Side-chain changes in a nanobody against an archaeal DUF4258 protein

The target was a DUF4258 domain-containing protein from unclassified archaea: MVVEGHLIKKKMKINDFLDYVKNYDNDSIECTKHTFFRFSDKQINDWMNCEKVKTYIKGNIPLFIGEQNNGCYAVFYQFEQKKAIKIIVDVKPEKIKIVTLYVVDKKSIPKKIK

The starting binder was a nanobody, numbered sequentially along its chain: QVQLQESGGGLVQAGGSLRLSCAASGSVLNIFEMGWYRQAPGKQRELLASIALVGSANYADSVKDRFTISRDNAKNTVYLQINSLKPEDTAVYYCNSEKLTRSLIFKNYWGQGTQVTVSS

Modelled complex:
Amino acid sequence: MVVEGHLIKKKMKINDFLDYVKNYDNDSIECTKHTFFRFSDKQINDWMNCEKVKTYIKGNIPLFIGEQNNGCYAVFYQFEQKKAIKIIVDVKPEKIKIVTLYVVDKKSIPKKIK
Amino acid sequence: QVQLQESGGGLVQAGGSLRLSCAASGSVLNIFEMGWYRQAPGKQRELLASIALVGSANYADSVKDRFTISRDNAKNTVYLQINSLKPEDTAVYYCNSEKLTRSLIFKNYWGQGTQVTVSS
Repeated sequence: MVVEGHLIKKKMKINDFLDYVKNYDNDSIECTKHTFFRFSDKQINDWMNCEKVKTYIKGNIPLFIGEQNNGCYAVFYQFEQKKAIKIIVDVKPEKIKIVTLYVVDKKSIPKKIK
Repeated sequence: QVQLQESGGGLVQAGGSLRLSCAASGSVLNIFEMGWYRQAPGKQRELLASIALVGSANYADSVKDRFTISRDNAKNTVYLQINSLKPEDTAVYYCNSEKLTRSLIFKNYWGQGTQVTVSS
């Protein structure tokens, strides 16, 4: 049985993403109960709460953004030399949901997508 | 480890201007937010301005009409233009950098500070 994955089908321009995020006020960006599932309790307490993630997304510049088959966007941020933070967001006309985030190897960032 | 080096302080007459600079070096990958603080003798260090990687800036109400923060991401350098200086602006001005560490914890780094003295 193949586990259904969230394949990135389309690259998004960084400036287009930054423009979308800039147009949403802080109350229109929200987390879910699963946003921090892959973080330890210490990491959540020290930096990764929803307000900190909102600030991070609104103030940071992605390395790459791709639209997934399910309509969500995978946003990759520089983290370490060989690591990135991957944040999955669901962008709607009236709100942005931060679906989940976790650390990935930079090799997982798609190399060739139009 | 991030090293911050401030410059541009000095003695200036009231009504004058200075441009402070702060260059970051060392492990500058993942520097997210940079900012300026000041501390006058006998007072607590206060935030003046901060600036995100995208260029979004925030200011303390006390200085928002006179101070302008900017950054050059290619040089890992932040600037503070301080205009219409008053004797009460006399303080040591500190650069700050916030970086996301390998442990997924935000850590703050501080420069040694640069003295700004405003004479009447």

All structures and changes in binding described here were computed by a model, not measured.

The L104→D variant was predicted to bind the target far worse than the starting baseline. In the binder's CDR3, L104 had rested against the target's F39, F79 and V103, and with aspartate the model found no reliable arrangement of the complex. Burying a charge among nonpolar side chains means shedding its water with nothing in return, which likely explains the loss.

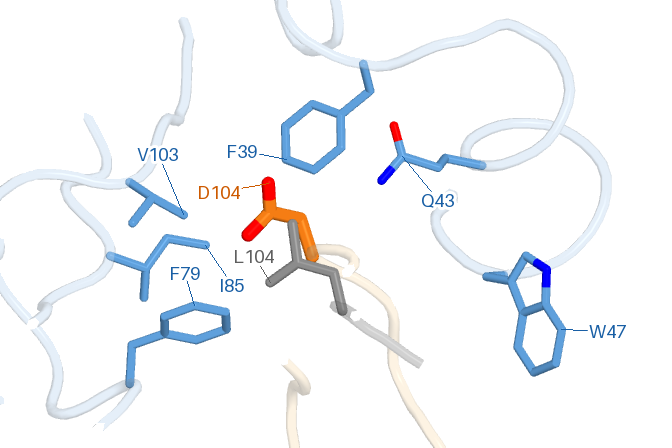
L104→D near the target's F39, F79 and V103, with the old side chain gray, the new one orange and target residues blue. Throughout, dashed lines are the polar contacts of just the one model drawn; only those that persist from model to model count as bonds in the text.

Predicted binding with L100→I stayed about level, and the baseline was kept. At this CDR3 position, isoleucine met the same target residues as leucine: Y56, F79 and I85. Nearby, the binder's R102 picked up F79 while L104 traded it for I85. The patch seemed to accept either shape of a medium-sized hydrophobic side chain.

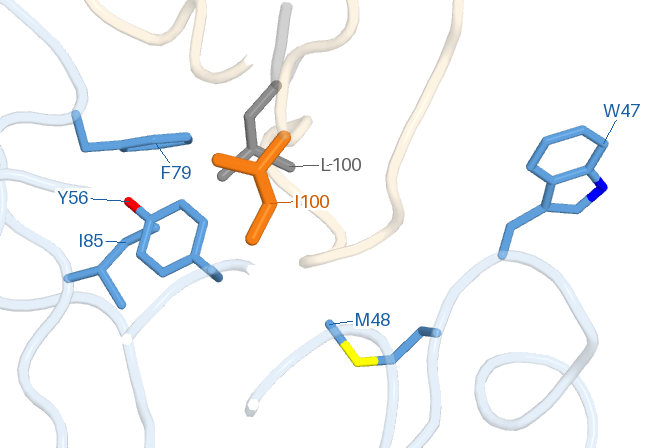
L100→I with the target's Y56, F79 and I85.

Versus the baseline, the L53→W variant was expected to be a much weaker binder. L53, in CDR2, had lain against the target's N60 and I61 and shared a backbone hydrogen bond with G59. Tryptophan left the model unsure how the proteins fit together, perhaps because its double ring was too bulky so close to the target's backbone.

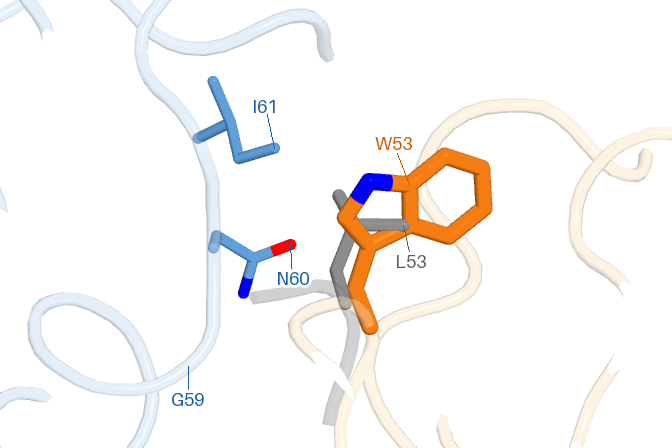
L53→W beside the target's G59, N60 and I61.

Against the baseline, V54→T won on predicted affinity and was carried forward. The new CDR2 threonine kept valine's backbone hydrogen bond to the target's G59 and its contact with G59 and N60, but no longer reached L18. Threonine has valine's branched shape with a hydroxyl in place of a methyl, which may suit a partly exposed spot at the end of a target helix. No new contact accounted for the gain.

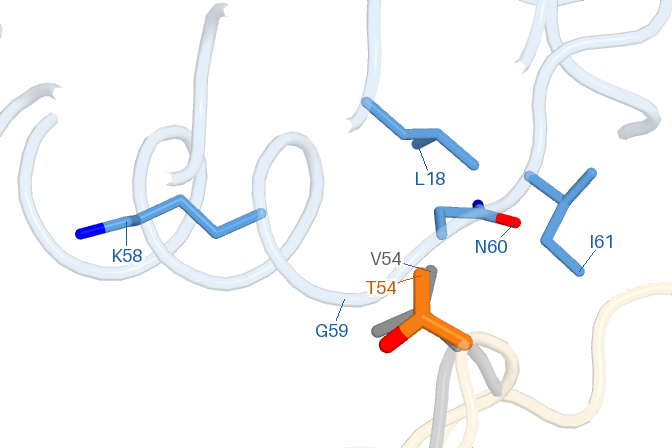
V54→T among the target's L18, G59 and N60.

The A52→L + L104→M variant bound better in the model and became the baseline. In CDR2, alanine had touched only the target's G59, whereas leucine also reached T55. In CDR3, methionine kept the contacts L104 then had with the target's F39, W47, F79 and V103, added Q43 and I85, and made a hydrogen bond from its backbone to W47. Both changes plausibly filled spare room, so neither could take the credit alone.

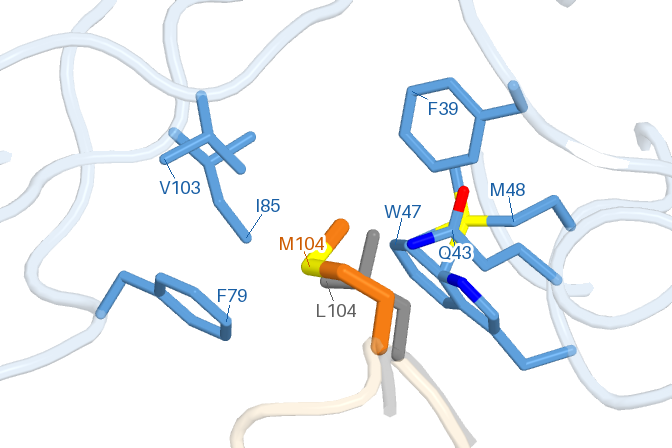
L104→M with the target's F39, Q43, W47, F79, I85 and V103.

With F106→Y, computed binding dropped, and phenylalanine stayed. This CDR3 ring had sat against the target's W47, K52 and Y56, but tyrosine lost Y56. The binder's R102 also lost its packing against E80, and M104 slipped off the target's V103. The added hydroxyl may have nudged the ring out of place and disturbed the loop.

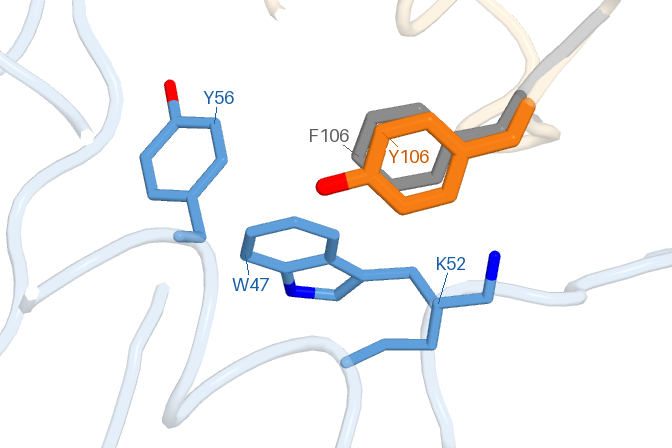
F106→Y beside the target's W47, K52 and Y56.

Next to the baseline, R102→L + M104→L was predicted to be the weaker binder by a wide margin. In CDR3, leucine 102 touched the target's F79 and E80 but could not replace arginine's salt bridge to E80. Leucine 104 gave up the target's Q43, W47 and I85. New contacts between the binder's N30 and E80, including a hydrogen bond, did not compensate. Either change could have caused most of the loss.

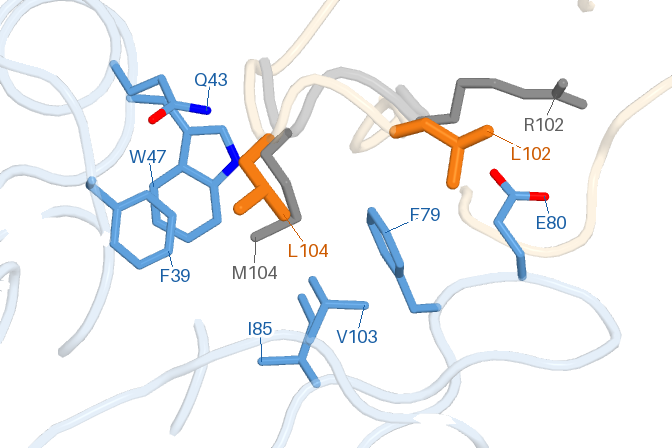
R102→L + M104→L with the target's F39, W47, F79 and E80.

The T101→W + M104→W variant lost heavily on modelled affinity. The binder's residue 101 only grazed the target's F79, before and after. Tryptophan 104 left W47 and F79 and reached the target's M48, L101 and Y102 instead. Meanwhile the binder's R102 lost its salt bridge to E80, and F106 lost W47. The added bulk may have shifted CDR3, so that reaching new residues cost established contacts.

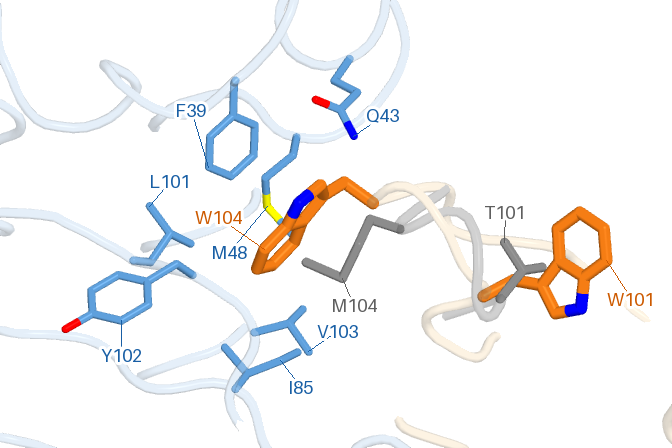
T101→W + M104→W with the target's F39, M48, L101 and Y102.

The S103→G variant was predicted to bind worse. This CDR3 serine had only brushed the target's Q43, while glycine made a backbone hydrogen bond to it, and the binder's L100 gained M48. However, M104 lost the target's V103 and F106 lost W47. Glycine makes a backbone more flexible, which may have loosened the loop carrying those hydrophobic side chains.

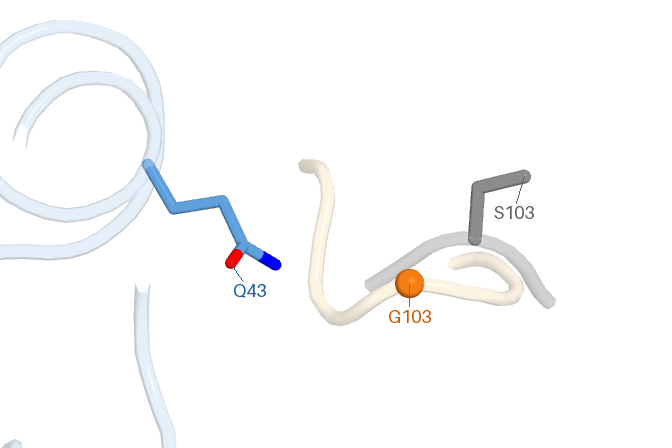
S103→G next to the target's Q43.

Given L53→Y + M104→E, predicted binding fell steeply. The model could not settle on a complex, leaving no trustworthy counterpart to L53's contacts with the target's G59 and N60 or M104's with the patch around F39 and F79. Each change echoed an earlier one, a large ring at 53 and an acid at 104, and either might have been enough.

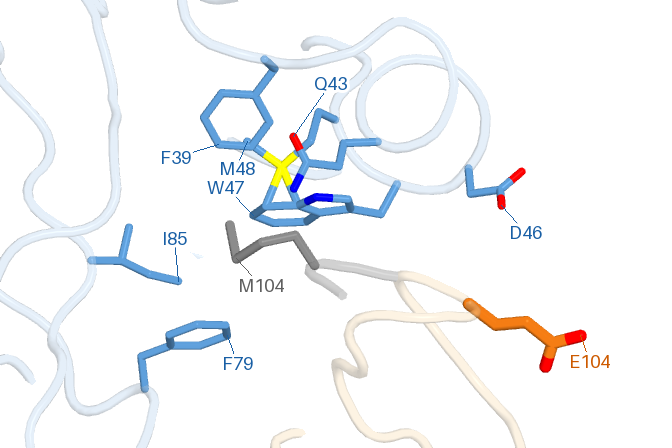
M104→E, with the variant laid onto the earlier design's pose, near the target's F39, W47 and F79.

Compared with the baseline, L52→I was expected to be a far weaker binder. The binder's L52 had fitted against the target's T55 and G59, and isoleucine gave no dependable model of the complex. Isoleucine branches closer to the backbone, which may have crowded the target helix or distorted CDR2. The same swap had been harmless at position 100, so tolerance depended on the site.

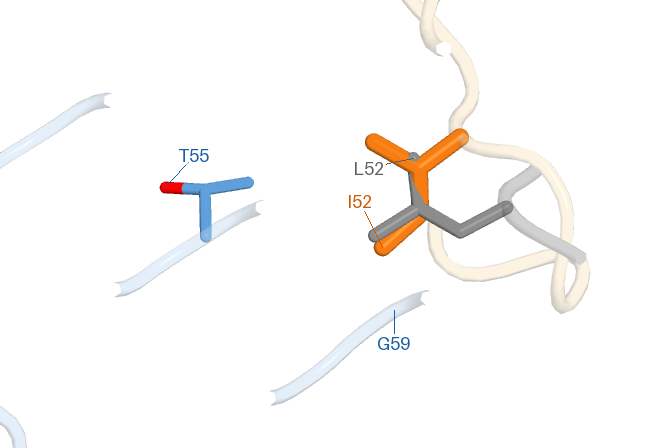
L52→I against the target's T55 and G59.

On predicted affinity, F106→Q lost badly to the baseline. Glutamine touched the target's K52 and formed a hydrogen bond to it, but abandoned W47 and Y56, and the binder's L29 lost E80. An exposed hydrogen bond competes with water and was probably a poor exchange for a ring nestled against aromatic neighbours.

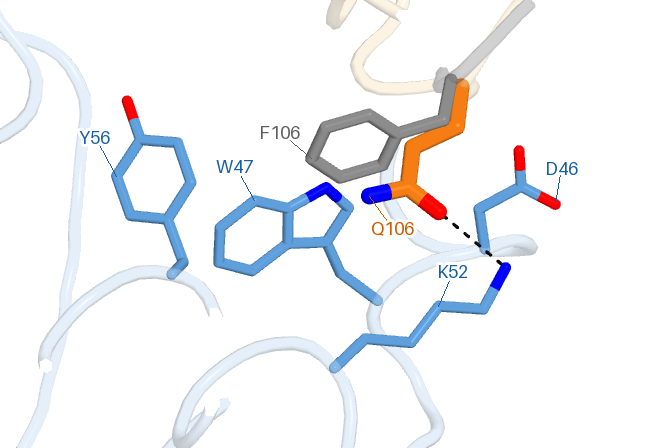
F106→Q with the target's W47, K52 and Y56.

The L29→F + F32→W variant, with both changes in CDR1, bound far worse in the model. Phenylalanine 29 met the target's Q78 and E80, as leucine had. Tryptophan 32 kept T55 and Y56 but lost G59 and N60, although the binder's L53 gained I61 and L100 gained I85. The contacts hinted at a poor fit at 32, but the two effects were not separated.

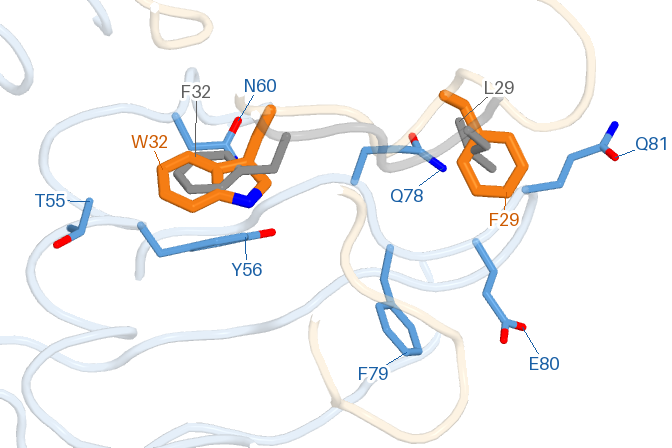
L29→F + F32→W with the target's T55, Y56, Q78 and E80.

Computed binding with F106→E dropped sharply. The ring that had met the target's W47, K52 and Y56 was gone, and no convincing complex emerged. Glutamate could in principle pair with K52, but the binder's E98 already did so, and this position seemed to need a nonpolar surface.

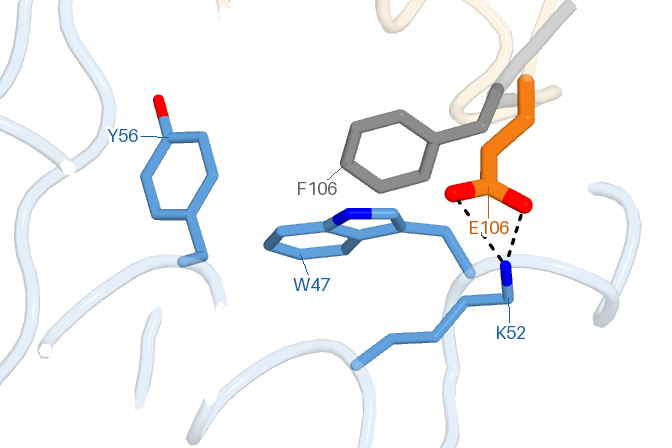
F106→E near the target's W47, K52 and Y56.

Versus the baseline, L53→A + L100→V was predicted to be much the weaker binder. The binder's alanine 53 kept the backbone hydrogen bond to the target's G59 and the contact with N60. Valine 100 kept Y56 and F79 and exchanged W47 for I85. Such modest shifts did not explain so large a loss, though both smaller side chains may have buried less surface.

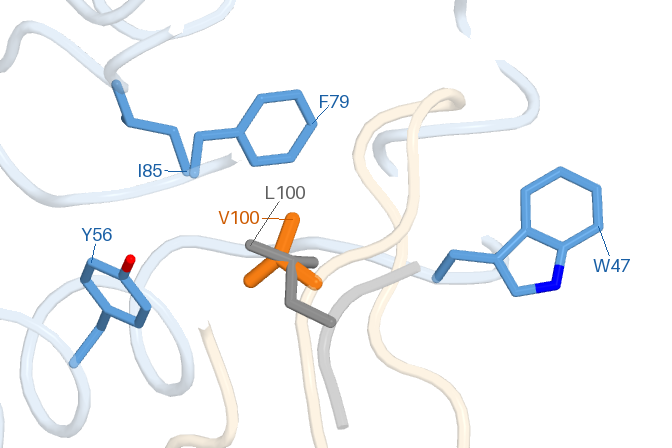
L100→V with the target's W47, Y56, F79 and I85.

Against the baseline, T54→A lost on modelled affinity. Alanine still bonded through its backbone to the target's G59 but no longer touched N60. The binder's L53 gained I61, while M104 lost the target's V103 and F106 lost W47. A lone methyl was probably too small to seat this part of CDR2.

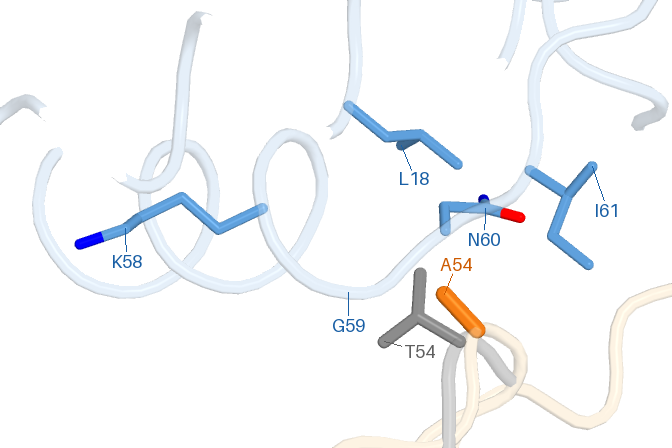
T54→A beside the target's G59 and N60.

The T54→D variant was predicted to bind far worse. Aspartate kept the backbone hydrogen bond to the target's G59, formed a salt bridge with K22 and touched I61 instead of N60. The binder's L100 gained I85, but F106 lost W47. The new ion pair may not have repaid the cost of drawing a charge out of water, at a site that had accepted neutral threonine.

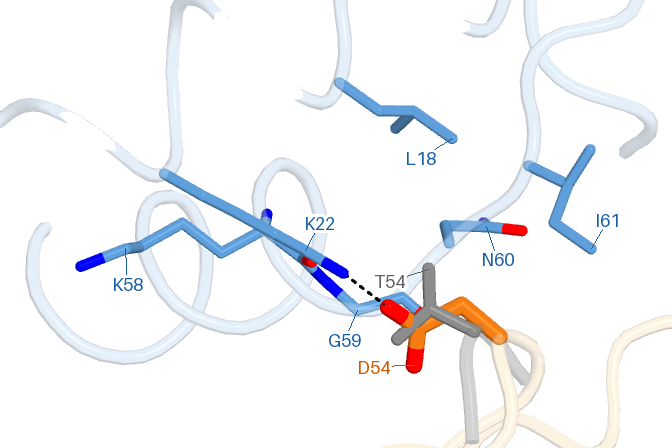
T54→D with the target's K22, G59, N60 and I61.

With L53→P, predicted binding rose, and this variant became the baseline. Proline, which has no backbone NH, lost leucine's hydrogen bond to the target's G59, but kept N60 and added I61. The binder's T54 now reached L18, and L100 reached M48. The compact, rigid ring may have held CDR2 in a shape suited to the target, outweighing the missing bond.

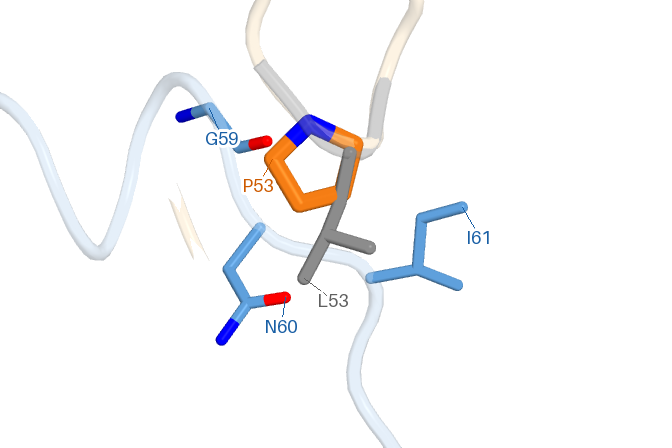
L53→P beside the target's G59, N60 and I61.

Relative to that baseline, F32→I was expected to be a far weaker binder. In CDR1, phenylalanine had spanned the target's T55, Y56, G59 and N60, whereas isoleucine reached only Y56, and the binder's T54 lost N60 too. Hydrophobicity alone seemed insufficient, probably because a flat ring was needed to cover this face of the helix.

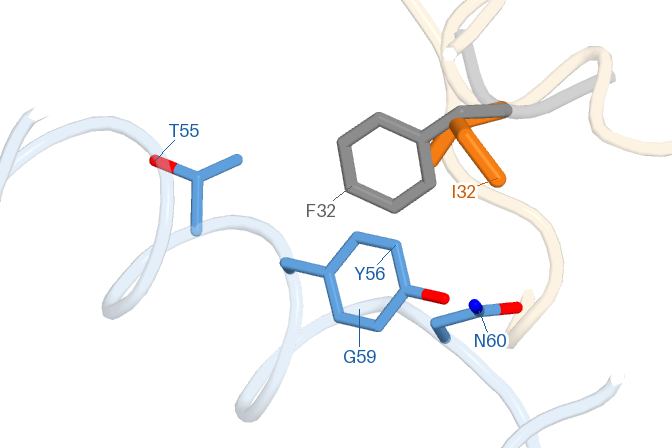
F32→I with the target's T55, Y56, G59 and N60.

The best design overall carried A52→L + L53→P + V54→T + L104→M and was predicted to bind far better than the start, with a confidently modelled interface: QVQLQESGGGLVQAGGSLRLSCAASGSVLNIFEMGWYRQAPGKQRELLASILPTGSANYADSVKDRFTISRDNAKNTVYLQINSLKPEDTAVYYCNSEKLTRSMIFKNYWGQGTQVTVSS

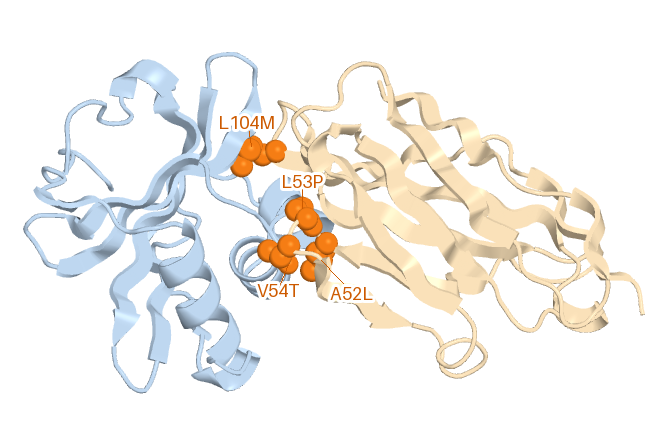
The final complex, with the target pale blue, the binder pale orange and side chains that differ from the start as orange spheres.

For this target, the predictions favored close, mostly nonpolar packing in two areas. Along the target's stretch from T55 to I61, they favored phenylalanine at binder position 32, leucine at 52, proline at 53 and a small, neutral, branched threonine at 54, its backbone bonded to G59. Across the patch formed by the target's F39, M48, Y56, F79, I85 and V103, they favored leucine or isoleucine at 100, a flexible hydrophobic residue such as methionine at 104, and phenylalanine at 106. The gains at 52 and 104 were only seen together.

Around these areas, the best design kept salt bridges or hydrogen bonds from the binder's E98 to the target's K52 and from N30 to the backbone of F79, though neither position was varied. It also retained R102, which had paired with the target's E80 in earlier models. The predictions argued against acids at 54, 104 and 106, large rings at 53, isoleucine at 32 or 52, glycine at 103, and even an added hydroxyl at 106. A new hydrogen bond or salt bridge was not favored when it came at the expense of packing.